The target is human tyrosine-protein phosphatase non-receptor type 20 (PTPN20).

Target sequence: IMQEFMALELKNLPGEFNSGNQPSNREKNRYRDILPYDSTRVPLGKSKDYINASYIRIVNCGEEYFYIATQGPLLSTIDDFWQMVLENNSNVIAMITREIEGGIIKCYHYWPISLKKPLELKHFRVFLENYQILQYFIIRMFQVVEKSTGTSHSVKQLQFTKWPDHGTPASADSFIKYIRYARKSHLTGPMVVHCSAGIGRTGVFLCVDVVFCAIVKNCSFNIMDIVAQMREQRSGMVQTKEQYHFCYDIVLEV

Starting nanobody, numbered sequentially along the chain: EVQLVESGGGVVQPGGSLRLSCAASGFTFYSYELYWYRQAAGIERELIASITSGGSTNYVDSVKGRFTISRDNSENTMYLQMNSLRAEDTGLYYCVKGYRSYYDSRYYLDYWGQGTLVTVSS

Here is the predicted structure of the unmutated complex.
Amino acid sequence: IMQEFMALELKNLPGEFNSGNQPSNREKNRYRDILPYDSTRVPLGKSKDYINASYIRIVNCGEEYFYIATQGPLLSTIDDFWQMVLENNSNVIAMITREIEGGIIKCYHYWPISLKKPLELKHFRVFLENYQILQYFIIRMFQVVEKSTGTSHSVKQLQFTKWPDHGTPASADSFIKYIRYARKSHLTGPMVVHCSAGIGRTGVFLCVDVVFCAIVKNCSFNIMDIVAQMREQRSGMVQTKEQYHFCYDIVLEV
Amino acid sequence: EVQLVESGGGVVQPGGSLRLSCAASGFTFYSYELYWYRQAAGIERELIASITSGGSTNYVDSVKGRFTISRDNSENTMYLQMNSLRAEDTGLYYCVKGYRSYYDSRYYLDYWGQGTLVTVSS
Repeated sequence: IMQEFMALELKNLPGEFNSGNQPSNREKNRYRDILPYDSTRVPLGKSKDYINASYIRIVNCGEEYFYIATQGPLLSTIDDFWQMVLENNSNVIAMITREIEGGIIKCYHYWPISLKKPLELKHFRVFLENYQILQYFIIRMFQVVEKSTGTSHSVKQLQFTKWPDHGTPASADSFIKYIRYARKSHLTGPMVVHCSAGIGRTGVFLCVDVVFCAIVKNCSFNIMDIVAQMREQRSGMVQTKEQYHFCYDIVLEV
Repeated sequence: EVQLVESGGGVVQPGGSLRLSCAASGFTFYSYELYWYRQAAGIERELIASITSGGSTNYVDSVKGRFTISRDNSENTMYLQMNSLRAEDTGLYYCVKGYRSYYDSRYYLDYWGQGTLVTVSS
């Protein structure tokens, strides 16, 4: 396991970060050193505007699993985030962070606060239709209405609330149930998955989701290969050796 | 355009108090860590205090217990309350906007104000 992680860390991946490094895009990044590759970044609209987000396609046993890995939205990028979700027809958002952890804002509250008052965006209106608070994650159902057409889009947000400030969860059980629920909820488009930076907890989620799908289909899988594929498309996916080991720990519990 | 404008500097006797303000514009104030730096004559700029987006504060040992950093996100303003001032606190005080690095805990200094002068003398 450790030799695999070190091999992944030593691999020199070609790629450029020109769009994320442009001065006009600097305020759109939560962290200065976590940027999407130019080749895999998610464009916004016809002008291909910038958002800190990457398409991730993982191939295993001839099956392709499609995700968007992204940072936790900033106040200034809320409109861009919802535009990305809708332009890609995504119906599931997996949020693997609390809004504030250790006194630091990890993700802005980018959704409507109450059932009464929608979130007003430039081209869309986002309604919170209902929510459920479970022991380890919160389920929120949104309806997003395009103002110009009245067309409605359903989006389910699943916020995992039990990831510790440091390290990984002591018990994999709650995270397993969360991932399985997210996969079961998926209908259209790539799953949008984010934590704070969109590489660590997000990488663990993607890896484990692909493995679970492989197990259901009685297909082989290789965690090192899955992580290698992710890292080619967004730099630093599965950030630490502890997170990498946790991917194996979760799989052993299934 | 990012702007950071300090005010509240002046001349004060040892043991006195001053409150510095930093008015910010041109960026999403709420989302960024902010810093106060100080530069005495002939010395490099030094970090005095910091405040995270979530309100957590840190201070250099020489000002702990005497200085208090705070922020008002509704007014896009950061403050430095300076009490029990000493002659060694004399210098030009800068408001600085950070750009957070994920892989280390270091602040990366993005934009600087022009500074406000504090003179502590009897």

All structures and outcomes below are computed predictions, and none has been checked by experiment.

The first mutant, Y99→E + Y108→E, exchanges two aromatic residues of the binder's CDR3 for acids. Neither tyrosine has assignable contacts, because the starting design cannot be placed reliably on the target. Computed binding stays just as poor. The added charges leave the placement unresolved, and the starting design remains the incumbent, the best design so far.

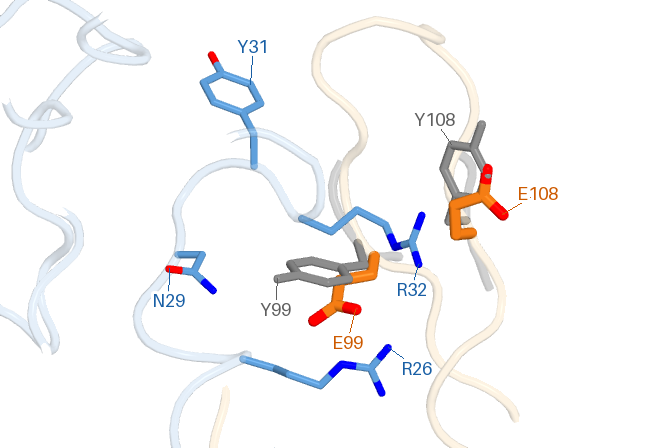
Y99→E + Y108→E near target R26, N29, Y31 and R32, with old side chains in gray, new ones in orange and target residues in blue. Throughout, dashed lines are the polar contacts of just the one model drawn; the description keeps to bonds found in a majority of the models.

F29→V + Y30→S removes two rings from CDR1, again with no known partners. The mutant outperforms the starting design in silico and becomes the incumbent. Its position on the target is still uncertain, so no contact explains the gain.

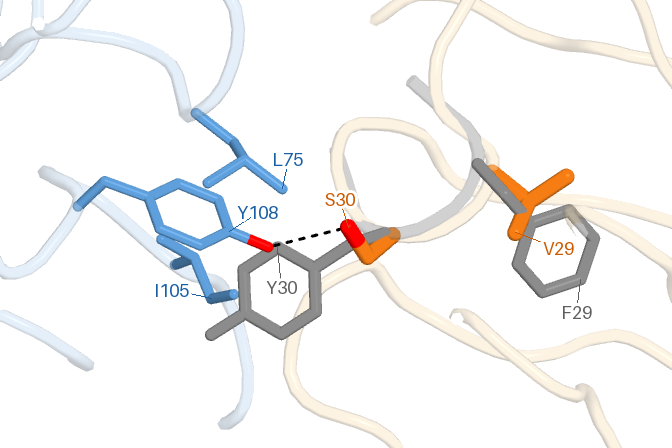
F29→V + Y30→S with target L75, I105 and Y108.

S30→V turns the new serine, whose contacts are undefined, into a small branched hydrophobic residue. Computed binding is about the same. No dependable pose emerges to show a preference between the two, and S30 stays.

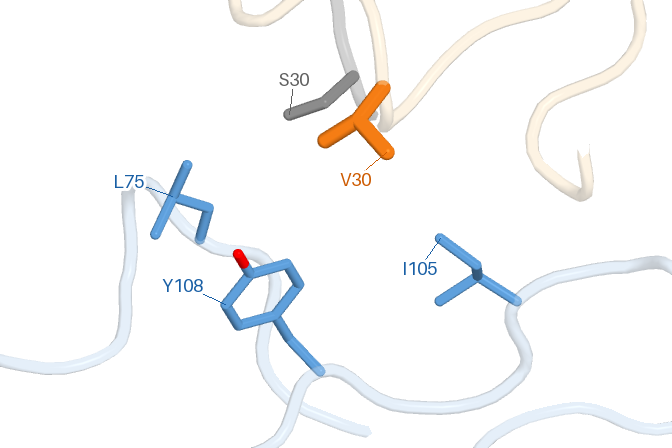
S30→V with target L75, I105 and Y108.

S105→E + R106→T + Y108→H makes CDR3 more negative at three positions without established partners. Computed binding goes down, and the mutant is dropped. With the placement still unsettled, the loss cannot be traced to a contact or to one replacement.

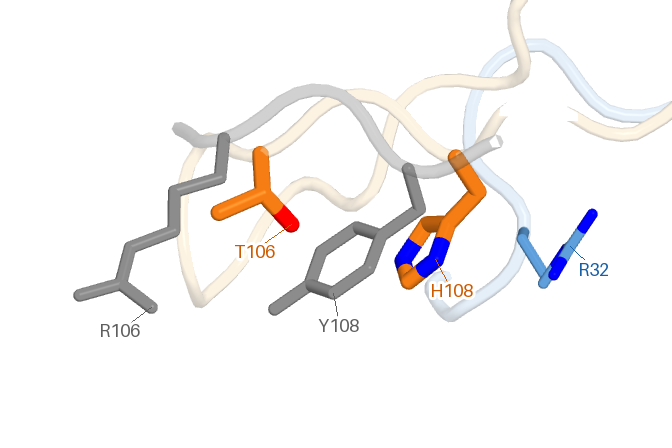
R106→T + Y108→H with target R32.

Y32→H + R100→D shrinks a CDR1 ring and reverses a CDR3 charge; what the old residues touch is unknown at this stage. This pair underperforms the incumbent in silico. The model offers no reliable pose to explain why, and the binder keeps Y32 and R100.

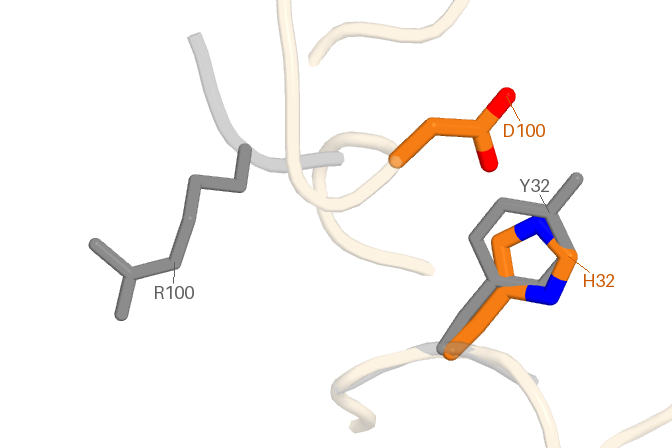
Y32→H + R100→D, with the old binder laid onto the new pose and no target residue close enough to draw.

S31→E + Y108→H puts an acid in CDR1 and a smaller ring in CDR3, replacing two residues with no defined contacts. Computed binding goes up, and both replacements are carried forward. The binder now has a well-defined pose. Its E31 lies against target L74 and L75 and hydrogen bonds to the backbone of L75 and S76 and to the S76 side chain, while binder H108 has no lasting contact. A carboxylate can accept bonds from backbone amides and a hydroxyl together, so E31 plausibly anchors CDR1, although its effect is not separated from that of H108.

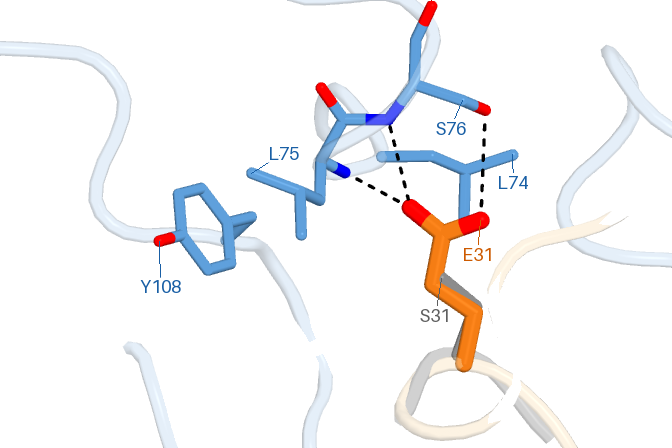
S31→E with target L74, L75, S76 and Y108.

Y103→M alters a CDR3 residue that rests against target I34 and hydrogen bonds through its backbone to target D33. The mutant underperforms in silico and is discarded. Its pose is no longer dependable. Methionine offers the same backbone groups, which suggests that the broad, rigid tyrosine side chain helps hold this part of the loop in place.

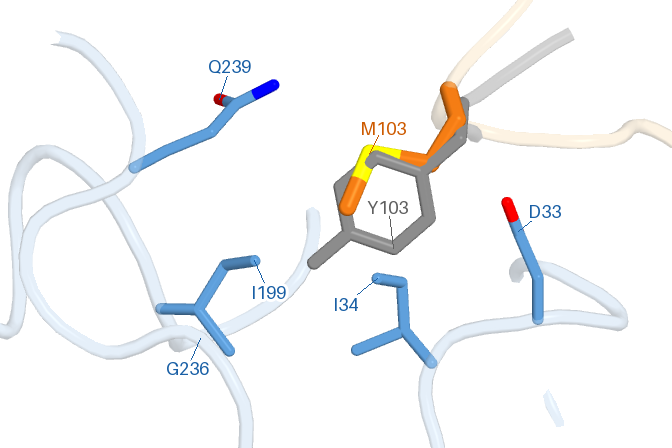
Y103→M with target D33, I34, I199, G236 and Q239.

E31→S + D104→G removes two binder acids: E31, which engages target L74, L75 and S76, and D104, which has no persistent partner. Computed binding goes down sharply, so both acids stay. The placement again becomes uncertain. Serine is probably too short to reproduce the glutamate's hydrogen bonds, but glycine may also loosen CDR3.

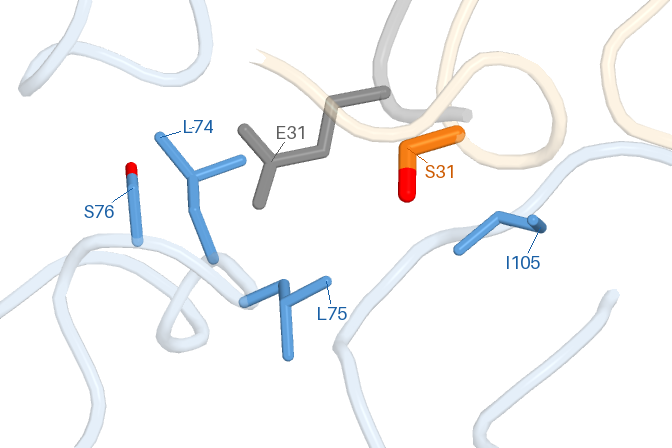
E31→S with target L74, L75, S76 and I105.

S30→L + V60→A + Y111→H spans CDR1, the framework and CDR3. Of the old residues only Y111 reaches the target, grazing R26 and E27. The mutant is about level with the incumbent in silico and is not kept. Binder L30 brushes target L75, I105 and Y108, while A60 and H111 have no stable partners. The contacts gained and lost may be too light to matter.

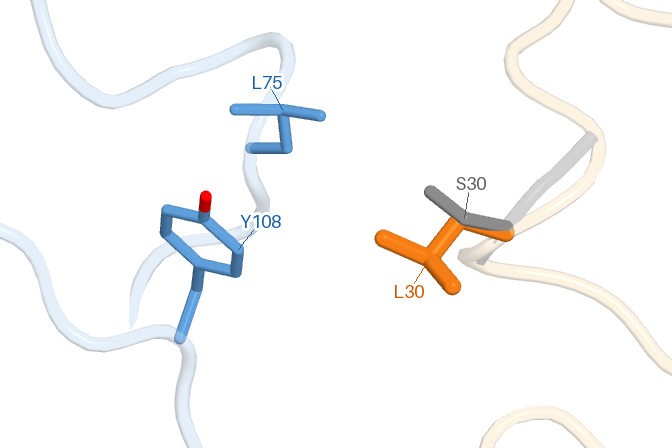
S30→L with target L75 and Y108.

V60→A + Y107→W trims the same framework residue and enlarges a CDR3 ring, neither in sustained contact with the target. Computed binding goes up by a wide margin, making this the incumbent. The new side chains also lack steady contacts, but binder F27, Y32 and K97 now pack against E27 in a target helix. The effect appears indirect, perhaps through the shape of CDR3. The earlier neutral mutant containing A60 hints at a role for tryptophan without isolating it.

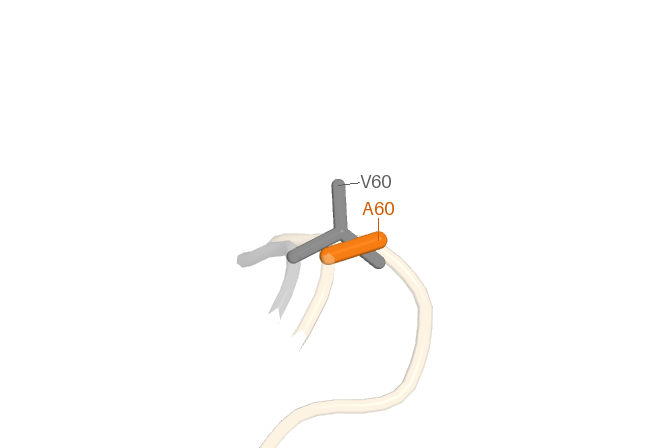
V60→A, with no target residue close enough to draw.

S105→E + R106→T + W107→Y changes three consecutive CDR3 residues, none of which holds a target contact. The mutant underperforms heavily in silico and is set aside. It loses the defined pose, consistent with this stretch supporting the loop's binding shape. Removing tryptophan is only one possible cause, since the other two replacements also appear in an earlier losing mutant.

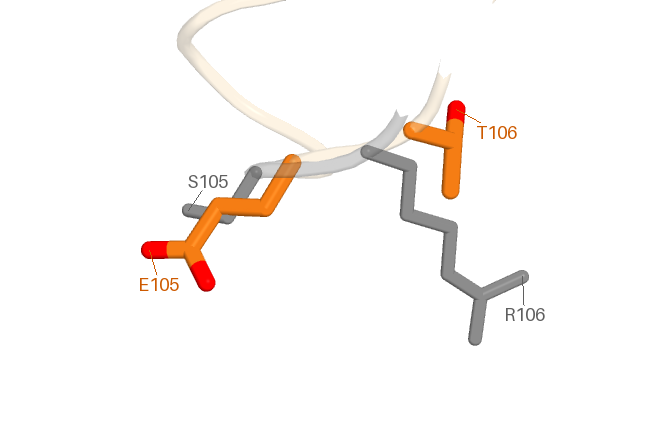
S105→E + R106→T, with no target residue within drawing range.

S30→L + S53→E + G54→S + S105→E + Y111→H involves all three CDRs. The old contacts are faint: binder S30 with target L75, S53 and G54 with target I105, and Y111 with target R26, while S105 has none that lasts. Computed binding goes up slightly, and all five replacements are retained. The L30 backbone hydrogen bonds to target Y108, and E53 and S54 sit against target I105. Binder E105 and H111 have no regular partners, and Y103 loses its packing against target D33. Fuller coverage of I105 may contribute to the small net gain.

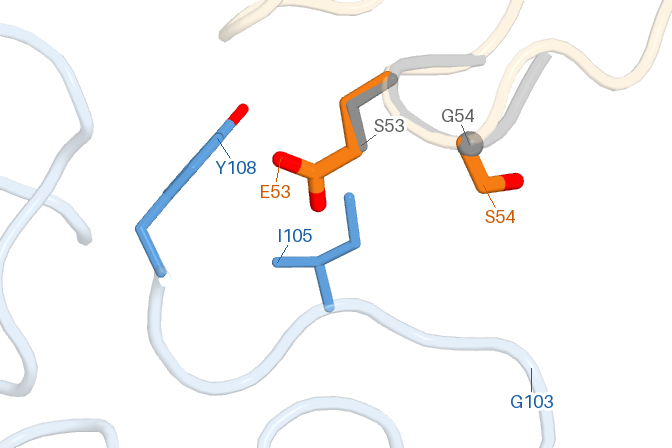
S53→E + G54→S with target G103, I105 and Y108.

E53→D + S54→R shortens one and lengthens the other of the CDR2 residues lying against target I105. Computed binding barely moves, and the incumbent stands. R54 reaches target I100, G103 and I105 and hydrogen bonds to the G103 backbone, whereas D53 only skims I105. Binder Y103 regains packing with target D33, and R100 is no longer close to the like charge of target K106. These apparent gains bring no clear benefit, possibly because ordering a long arginine has its own cost.

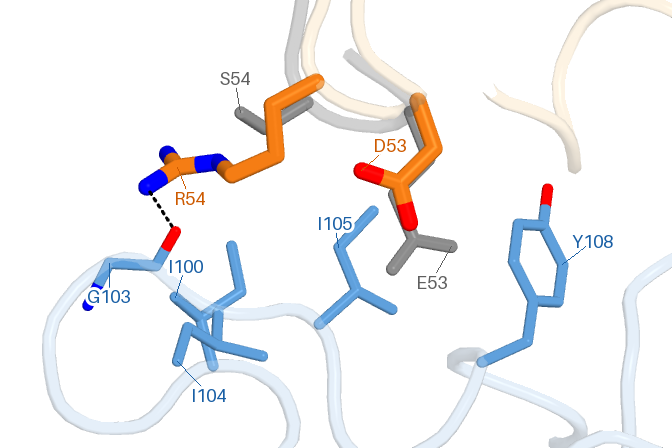
E53→D + S54→R with target I100, G103, I104, I105 and Y108.

S50→A + E53→D removes a CDR2 hydroxyl with no steady target partner and shortens the acid beside target I105. The result is a near tie in silico, and neither replacement is adopted. A50 stays out of the interface and D53 maintains the packing, suggesting that either acid is long enough.

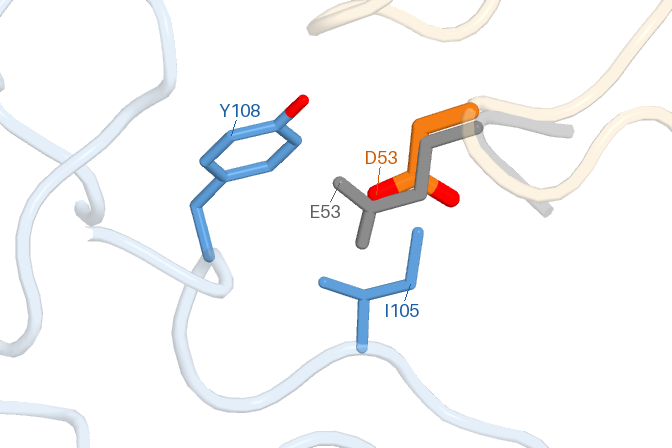
E53→D, from the mutant with S50→A, beside target I105 and Y108.

E53→D + N58→Y pairs the same shortening beside target I105 with a ring at a CDR2 position that lacks a stable contact. Computed binding is essentially unchanged, leaving the incumbent in place. D53 meets I105 and binder Y103 packs against target D33. Y58 finds no partner, which may be why its extra surface adds nothing.

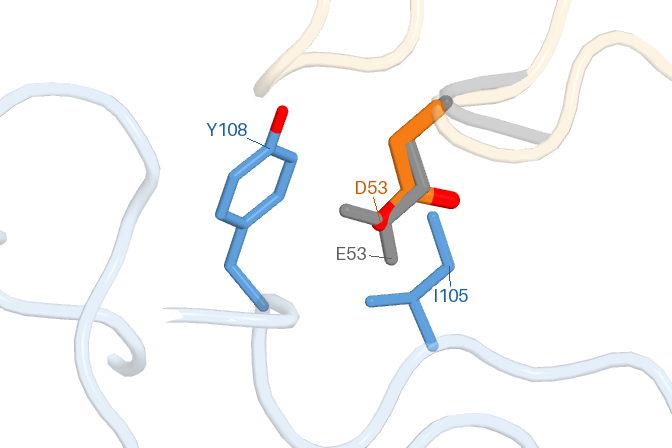
E53→D, from the mutant with N58→Y, beside target I105 and Y108.

L30→R + S101→T changes two hydrogen-bonding residues: L30 bonds through its backbone to target Y108, and S101 in CDR3 bonds to target D33. The mutant roughly matches the incumbent in silico and is not carried forward. Binder R30 both bonds to and lies against Y108, while T101 trades the D33 hydrogen bond for packing. Binder Y103 gains target I199, but F27 and S54 lose their packing with target E27 and I105, respectively. These changes may cancel.

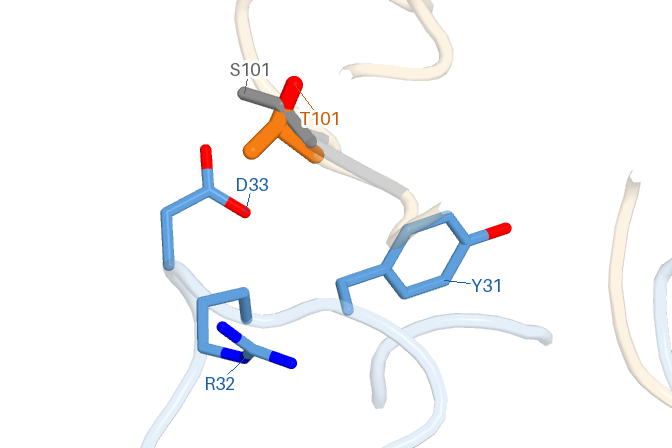
S101→T with target Y31, R32 and D33.

T28→I + E53→D + S101→T replaces a CDR1 threonine that grazes target L75 and S76, the acid against target I105, and the serine bonded to target D33. This mutant outperforms the incumbent in silico and succeeds it. I28 packs against L75 and S76, D53 against I105, and T101 against D33. Binder Y103 picks up target I199, while F27 loses its packing with target E27. Isoleucine plausibly suits the nonpolar L75 better than threonine does. The other two replacements have so far appeared in neutral mutants, which fits that reading, but I28 is not tested alone.

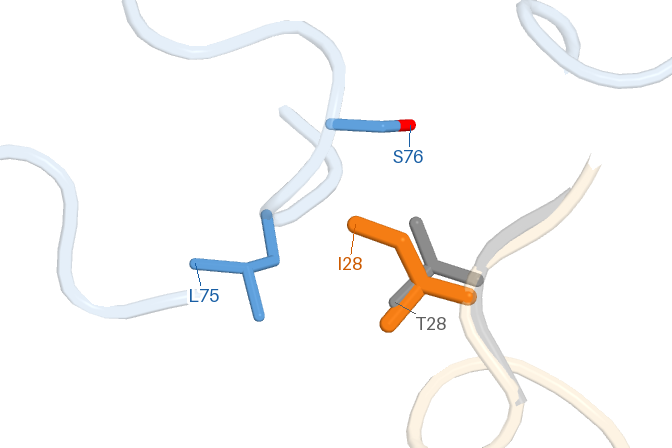
T28→I with target L75 and S76.

I28→T + L30→Y + T101→S reverts the residues packed against target L75, S76 and D33, and places a ring where the binder backbone bonds to target Y108. Computed binding goes down, and the incumbent is kept. T28 touches L75 and S76 only lightly, Y30 makes no lasting contact, and binder Y103 loses target I199. S101 recovers its bond to D33 and F27 its packing with target E27, apparently too little to compensate. Looser CDR1 contact is a likely contributor, though the three effects cannot be separated.

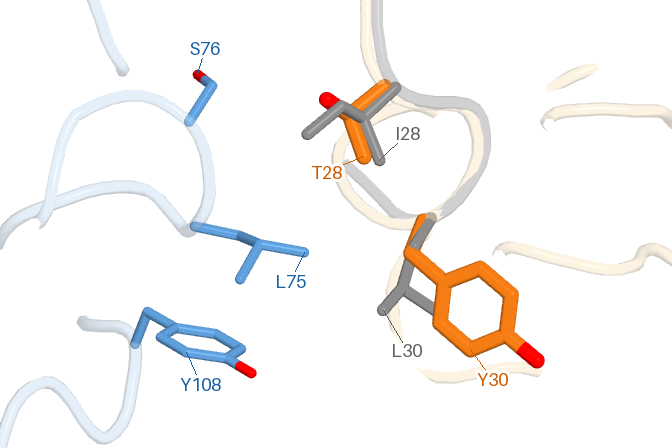
I28→T + L30→Y with target L75, S76 and Y108.

The best design overall is therefore the incumbent produced by T28→I + E53→D + S101→T. It far outperforms the starting nanobody in silico and has a confidently modelled interface. Relative to the start, it carries T28→I + F29→V + Y30→L + S31→E + S53→D + G54→S + V60→A + S101→T + S105→E + Y107→W + Y108→H.

Final sequence: EVQLVESGGGVVQPGGSLRLSCAASGFIVLEYELYWYRQAAGIERELIASITDSGSTNYADSVKGRFTISRDNSENTMYLQMNSLRAEDTGLYYCVKGYRTYYDERWHLDHWGQGTLVTVSS

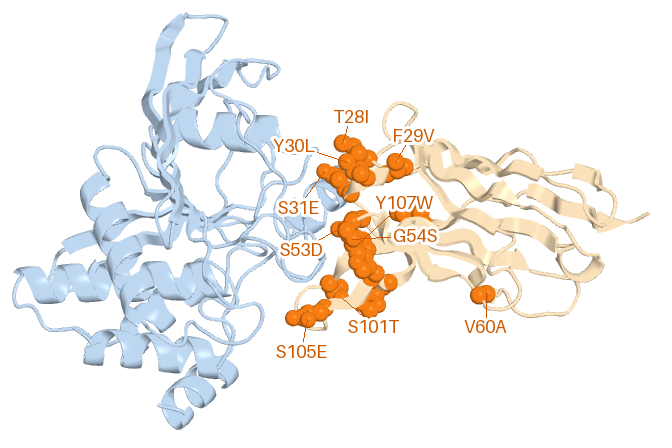
The final complex, with the target in pale blue, the binder in pale orange and side chains that differ from the start as orange spheres.

The predictions favor a binder whose CDR1 fits the target's L74–S76 loop, with glutamate at 31 to accept hydrogen bonds and a hydrophobic side chain such as isoleucine at 28 to cover L75. Leucine at 30 allows a backbone bond to target Y108. In CDR2, either acid at 53 and a serine at 54 suffice to cover target I105, and the serine also bonds to the backbone of target G103. Target E27 is met by binder V2, Y32 and a salt bridge from K97, and target R32 by binder Y99, the R100 backbone and a salt bridge from D110.

In CDR3 the predictions favor tyrosines at 102 and 103, whose backbones bond to target D33 beside binder T101. Both pack against target I34 and I199, and Y102 also reaches target Y31, A197 and Q239. The case for Y102 and the salt bridges rests on the modelled structure alone, as they are never varied. Tryptophan at 107 and alanine at 60 are favored as a pair despite having no steady target contact. Extra bulk at 54 or 58 shows no predicted benefit in the mutants tried. The changes to avoid are methionine at 103 and the combinations that remove binder E31 with D104, Y32 with R100, I28 with L30 and T101, or R106 with its neighbours.